# A nanobody at the arginine loop of DIB1

An arginine sits on a loop of DIB1, a spliceosomal protein from Microsporidia, with a second arginine right beside it. Nearby, leucine, methionine and phenylalanine side chains form a hydrophobic patch, so the site offers a binder both charge and oily surface. Here a nanobody is mutated against that site, trial by trial. Every structure and every effect on binding comes from a model's predictions, with no laboratory measurement behind it.

The target sequence is: MINTLESLDAVNGAVGGTSCKLVVVRFGDRGDPLCIHMDGLLERICLALSNYVEIYVCERSSVRELVDPMGLDSPVNIMCFFNRRHIKIDCSSGDNDKINFFIENEEMLIELFTLAYKAGVKGKGIVRSPFKLRELQGEI

The starting nanobody is: QVQLVESGGGLVQPGGRLRLSCAASGFSFYFTGMQWYRQSPGTERELVAAISGVDGKTDYGDSVKGRFTISRDNAKTTVYLEMNSLKPEDTATYYCSAEDGGKEYWGRGTQVTVSS

Here is the predicted structure of the unmutated complex.
Amino acid sequence: MINTLESLDAVNGAVGGTSCKLVVVRFGDRGDPLCIHMDGLLERICLALSNYVEIYVCERSSVRELVDPMGLDSPVNIMCFFNRRHIKIDCSSGDNDKINFFIENEEMLIELFTLAYKAGVKGKGIVRSPFKLRELQGEI
Amino acid sequence: QVQLVESGGGLVQPGGRLRLSCAASGFSFYFTGMQWYRQSPGTERELVAAISGVDGKTDYGDSVKGRFTISRDNAKTTVYLEMNSLKPEDTATYYCSAEDGGKEYWGRGTQVTVSS
């Protein structure tokens, strides 16, 4: 079961209070079909990653002050943090701050989060996707 | 296209106060940690103060602790350094810095001169 963060203070608490694990937060709207599908995928993989990753969901309306500064205007927005540091993910999407598109493939999600975790452990602030953007989007 | 622009430096007497500002653009400011460094001629840059983007936790160099306060305004994408009880040894060029995407970015600096 994935816990919900209900405020900016809760987001900051989870990100700032977790060490030794990657913190993953999905920002969006629980009524959006893409968020519903994404959350189902995240629930299925969270146990496999539980030793290294904590996954949370957060309603965009609960963190309105982040929406514009962080560009949280897509249906799905996934951000990663390690040791109080924002970990960027270069998927060749044009926005390294977050994954703001739907990824259907569970193995690719697991790999991306695993790479973000490893980058955080090494003190790096960014990871490059080993997958092409079109592969992530299910187009090839 | 990251830009960091410092302002607020100047000439001040010992015991005086100044407020430095660093306007930031070209990156996602909110979760990005920000720092102030300073450098006097003939010395290495030294950390003055740091503020986390995540929880706002601050850290200070020993020589300024209790006299300087770092803060940030996420709505204005600006970081501040409040400098009180200024001493001649605080004379330096003050630089704002940030790390974005694994790269360090620096402003051009603002001069603070404390003259007795």

Residues are numbered sequentially along each chain, not by an antibody scheme. At the start, the nanobody's CDR1 loop covers the hydrophobic patch, CDR2 meets the target's R84, and acidic residues in CDR3 pair with the target's R85 and K88. Each trial mutates the incumbent, meaning the best design so far, and is compared with it.

## The hydrophobic patch and the arginine loop

Trial 1 combines Y30->W and F31->N in CDR1, and the variant is predicted to bind much more weakly. In the incumbent, Y30 lies against the target's L8, L66 and M70, while F31 nestles among L66, M70, M79, F81 and H86. The model cannot place the variant with any confidence, so there are no new contacts to read. Tryptophan may be too bulky, and a small polar asparagine seems a poor match for oily surroundings, but the trial cannot separate the two effects.

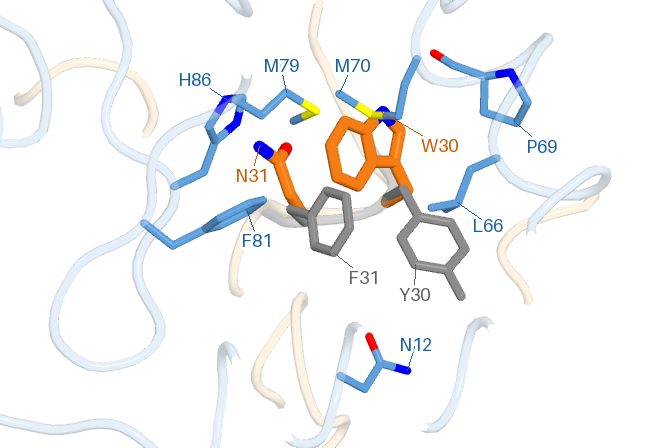
Y30->W and F31->N laid onto the incumbent's pose near the target's L66, M70, M79 and F81, with old side chains in gray, new ones in orange and target residues in blue. Dashes in these pictures mark polar contacts in a single prediction; the text counts only contacts that most of the models share.

Trial 2 makes S52->T in CDR2, which is predicted to bind more weakly. The serine only grazes the target's R84, and the threonine has no consistent contact at all. The larger changes are in CDR1: the nanobody's F31 trades the target's L66 and H86 for V11 and V15, and its S28 gains a hydrogen bond to H86. The nanobody's K57 also moves away from the like charge of R84. Threonine's extra methyl group may nudge the loops enough to unseat F31.

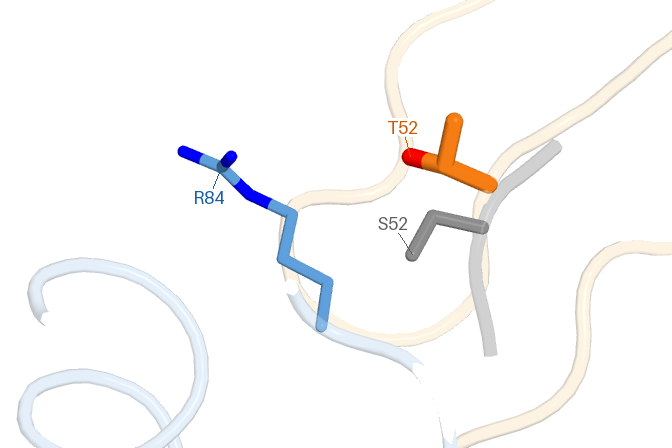
S52->T beside the target's R84.

With S28->A in CDR1 and D55->Y in CDR2, trial 3 is predicted to bind far more weakly. In the incumbent, S28 touches the target's M70 and hydrogen-bonds to D97, and D55 forms a salt bridge with R84. Alanine has no hydroxyl for the hydrogen bond, and tyrosine has no charge for the salt bridge. No reliable complex emerges, and either loss could be responsible.

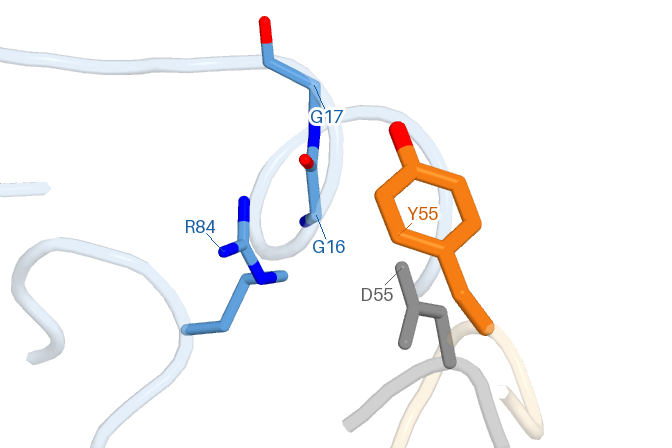
D55->Y near the target's G16, G17 and R84.

Trial 4 tests F31->M alone, and the prediction is much weaker binding. The phenyl ring spans the target's patch from L66 and M70 to M79, F81 and H86, whereas the methionine variant finds no dependable position. Methionine is hydrophobic too, so oiliness alone appears insufficient. The patch probably needs the flat, rigid shape of the ring.

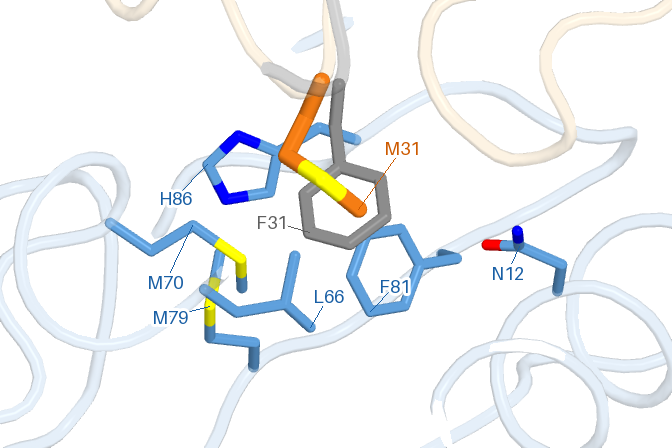
F31->M among the target's L66, M70, M79, F81 and H86.

Trial 5 pairs F31->S with E99->N in CDR3, and this design is predicted to bind much more weakly. Serine is too short to cover the surface that F31 does, and neutral asparagine cannot reproduce E99's salt bridge with the target's R85. The binding geometry becomes uncertain, and the cost cannot be divided between the mutations. The starting design remains the incumbent.

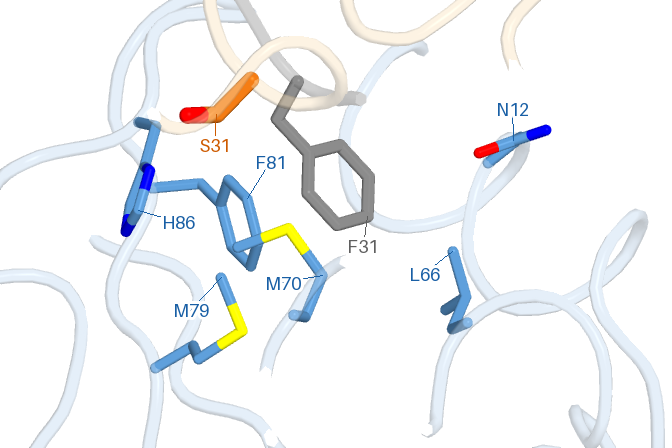
F31->S laid onto the incumbent's pose near the target's L66, M70, M79 and F81.

## CDR3 and the margins of the site

In trial 6, G102->I in CDR3 gives a nanobody predicted to bind far more weakly. The glycine has no lasting contact with the target, and the isoleucine variant cannot be placed convincingly. The contacts offer no explanation for this result.

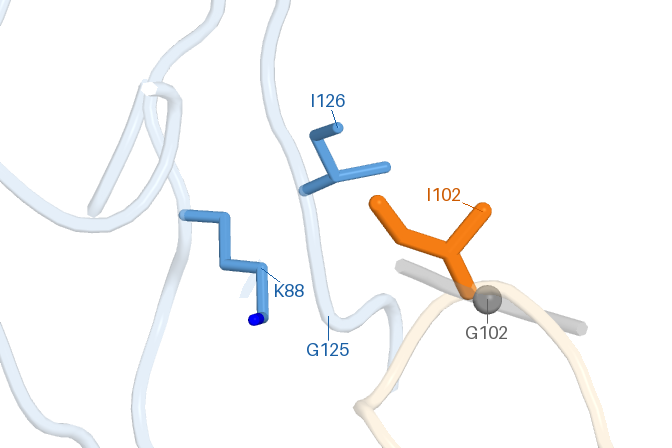
G102->I laid onto the incumbent's pose near the target's K88, G125 and I126.

Trial 7 combines S28->K with G102->I, and the pair is predicted to bind more tightly. K28 rests against the target's M70 and D97, without the hydrogen bond that serine made. Its positive charge may suit the acidic D97, although no salt bridge appears. I102 now lies against the target's K88, G125 and I126, supplying nonpolar surface where glycine had none.

Other contacts shift as well. The nanobody's G101 forms a backbone-to-backbone hydrogen bond with the target's G125, V54 gains a backbone hydrogen bond to N12, and D55 replaces K57 in pressing against R84. The salt bridge from the nanobody's D100 to K88 is lost.

Since G102->I alone is unfavorable, its value seems to depend on the lysine, perhaps because K28 helps settle a pose in which the isoleucine fits. S28->K is never tested alone, so its separate contribution is unknown. Both mutations carry forward in the new incumbent.

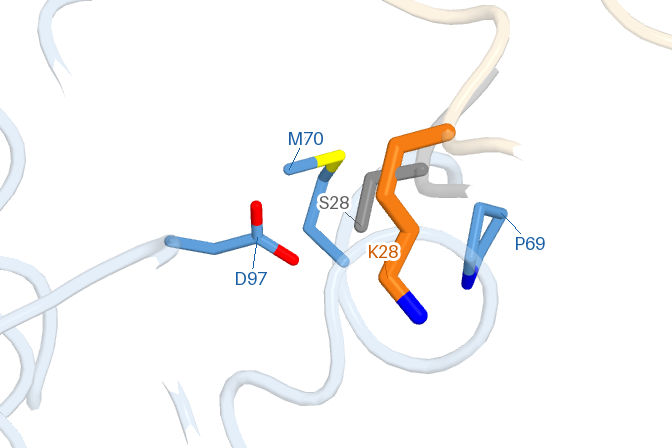
S28->K beside the target's P69, M70 and D97.

## Side chains and backbone across the three loops

Trial 8 introduces D55->S in CDR2 and is predicted to bind much more weakly. The incumbent's aspartate both leans on the target's R84 and forms a salt bridge with it. With serine there, the model finds no trustworthy arrangement. This single mutation suggests that the negative charge matters, which also fits the tyrosine variant in trial 3. The aspartate may additionally offset the nanobody's own K57, a positive charge close to R84.

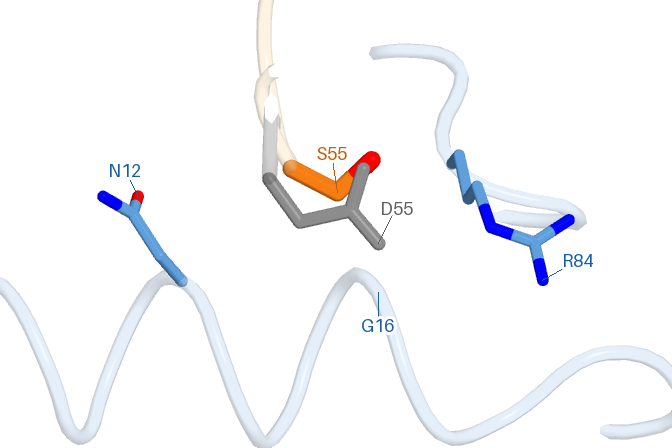
D55->S near the target's N12, G16 and R84.

Trial 9 applies F31->M to the current incumbent, and much weaker binding is predicted. Here F31 contacts the target's L66, M70, M79 and F81, and the methionine version again lacks a well-defined pose. The added CDR3 contacts apparently cannot make up for losing the ring.

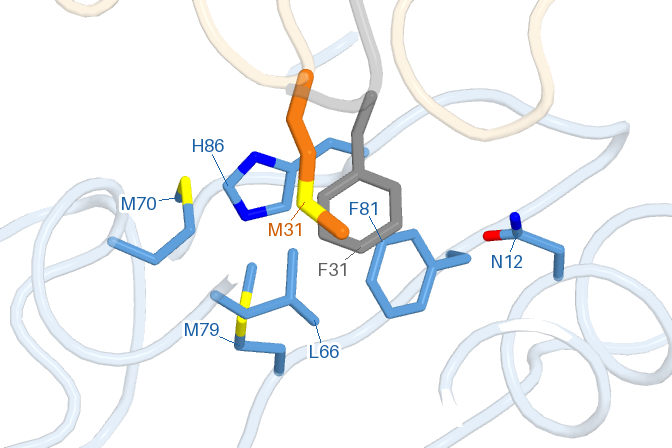
F31->M in the current incumbent, surrounded by the target's L66, M70, M79 and F81.

G101->Y, in CDR3, is the mutation in trial 10, and it is predicted to bind far more weakly. The glycine's backbone hydrogen bond to the target's G125 disappears, and the tyrosine makes no stable contact in exchange. Next door, the nanobody's I102 lets go of K88 and I126. Its D100 gains salt bridges to R85 and K88, and its K57 touches R84 again, but these do not compensate. Glycine probably allows a close backbone approach that a side chain obstructs.

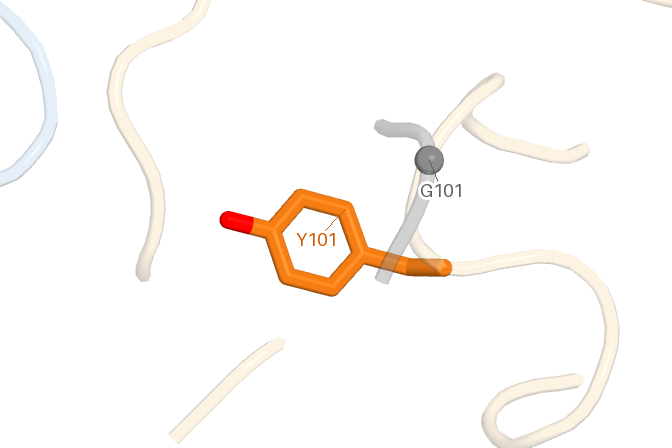
G101->Y with the incumbent laid onto the variant's pose, where no target residue is near enough to be drawn.

Trial 11 makes E99->N and I102->L, both in CDR3, and the result is predicted to bind much more weakly. The first removes the charge that pairs with the target's R85. The second moves the branch point of the side chain lying against K88, G125 and I126. The model leaves the variant's position unresolved. Both designs containing E99->N fare badly, but each carries another mutation, so the salt bridge's importance remains an inference. The design from trial 7 is still the incumbent.

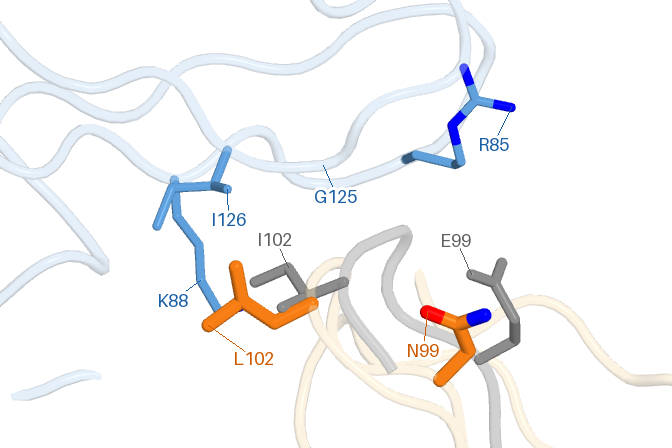
I102->L and E99->N near the target's R85, K88, G125 and I126.

## The N12 helix and the surfaces around it

Trial 12 makes V54->P in CDR2, and the design is predicted to bind more tightly. Valine touches the target's N12, V15 and R84, with a backbone hydrogen bond to N12. Proline keeps that bond and the contacts with V15 and R84, though it no longer presses against N12. Elsewhere, the nanobody's Y30 moves from the target's P69 and M70 toward L8, and K57 regains contact with R84.

These small exchanges do not clearly explain the gain. Proline restricts the backbone, so it may hold CDR2 in a shape that already suits the site. V54->P joins the incumbent.

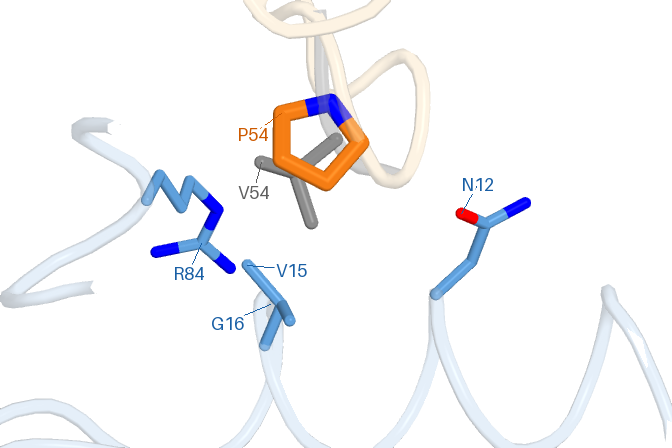
V54->P beside the target's N12, V15, G16 and R84.

Trial 13 brings G101->E and I102->T into CDR3, and binding is predicted to be much weaker. E101 forms a salt bridge with the target's K88 and touches G125 and I126, but glycine's backbone hydrogen bond to G125 is gone. The smaller, more polar T102 only brushes I126, where isoleucine also reached K88 and G125. Neither mutation can be blamed alone. As in trial 10, though, new charge pairing does not appear to replace the backbone bond and the isoleucine's fit.

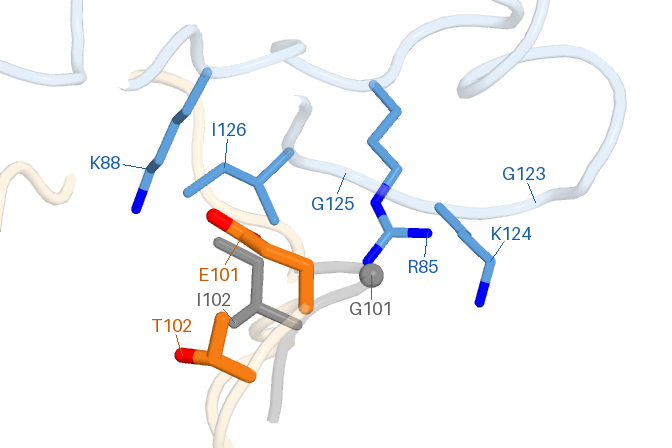
G101->E and I102->T near the target's K88, K124, G125 and I126.

The mutations in trial 14 are Y30->N and I102->H, and together they are predicted to bind far more weakly. The incumbent's Y30 lies on the target's L8 and L66 and hydrogen-bonds to N12, while I102 sits against K88, G125 and I126. Asparagine lacks tyrosine's reach and broad face, and histidine puts a polar ring in place of a hydrocarbon. Both changes could plausibly loosen the fit, but the modelled complex is too uncertain to distinguish them.

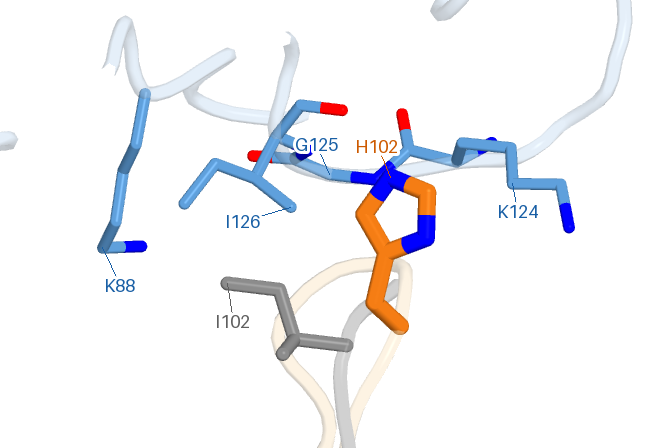
I102->H laid onto the incumbent's pose near the target's K88, K124, G125 and I126.

Trial 15 makes F31->Y in CDR1, which is predicted to bind much more weakly. The mutation only adds a hydroxyl to the ring that sits among the target's L66, M70, M79 and F81, yet no credible pose results. There may be neither room nor a hydrogen-bonding partner for that group. Together with the methionine trials, this suggests the patch selects for both shape and nonpolar character.

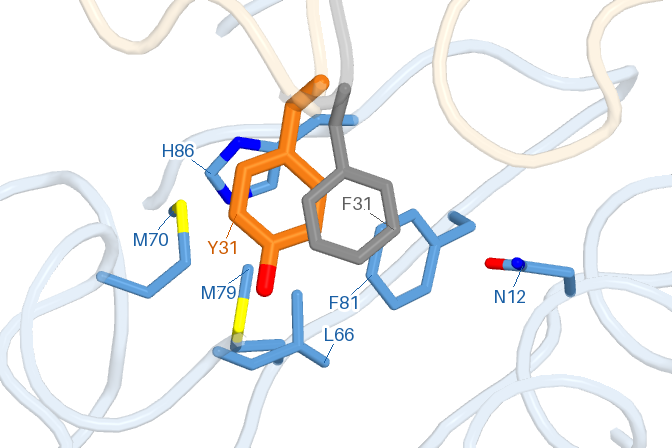
F31->Y laid onto the incumbent's pose among the target's L66, M70, M79 and F81.

## What this site wants from a binder

The best design overall comes from trial 12 and carries S28->K, V54->P and G102->I. It is predicted to bind much more tightly than the starting nanobody, although confidence in its modelled interface is only moderate.

Its sequence is: QVQLVESGGGLVQPGGRLRLSCAASGFKFYFTGMQWYRQSPGTERELVAAISGPDGKTDYGDSVKGRFTISRDNAKTTVYLEMNSLKPEDTATYYCSAEDGIKEYWGRGTQVTVSS

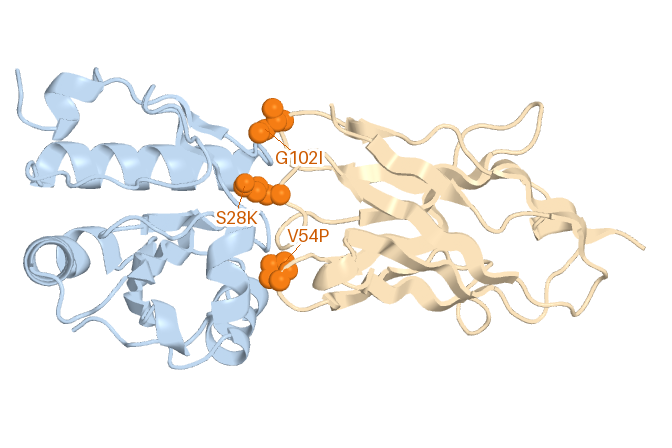
The final complex, with the target in pale blue, the nanobody in pale orange and the side chains that differ from the start as orange spheres.

The predictions favor phenylalanine at nanobody position 31, set into the target's patch of L66, M70, M79 and F81. Beside it, the best design keeps Y30, whose ring meets the target's L8 and L66 and which also hydrogen-bonds to N12, though this position is never tested alone.

In CDR2, they favor a negative charge at 55 facing the target's R84, a compact, rigid proline at 54 against V15, and serine over threonine at 52. In CDR3, they favor glycine at 101, whose backbone bonds to the target's G125, and isoleucine at 102 against I126 when lysine occupies position 28. Glutamate at 99, paired with the target's R85, looks worth keeping on less direct evidence.

The changes to avoid, by these predictions, are flexible or polar replacements for the nanobody's F31, neutralizing the acids that face the target's arginines, and giving up the close fit of G101 and I102 in return for new salt bridges.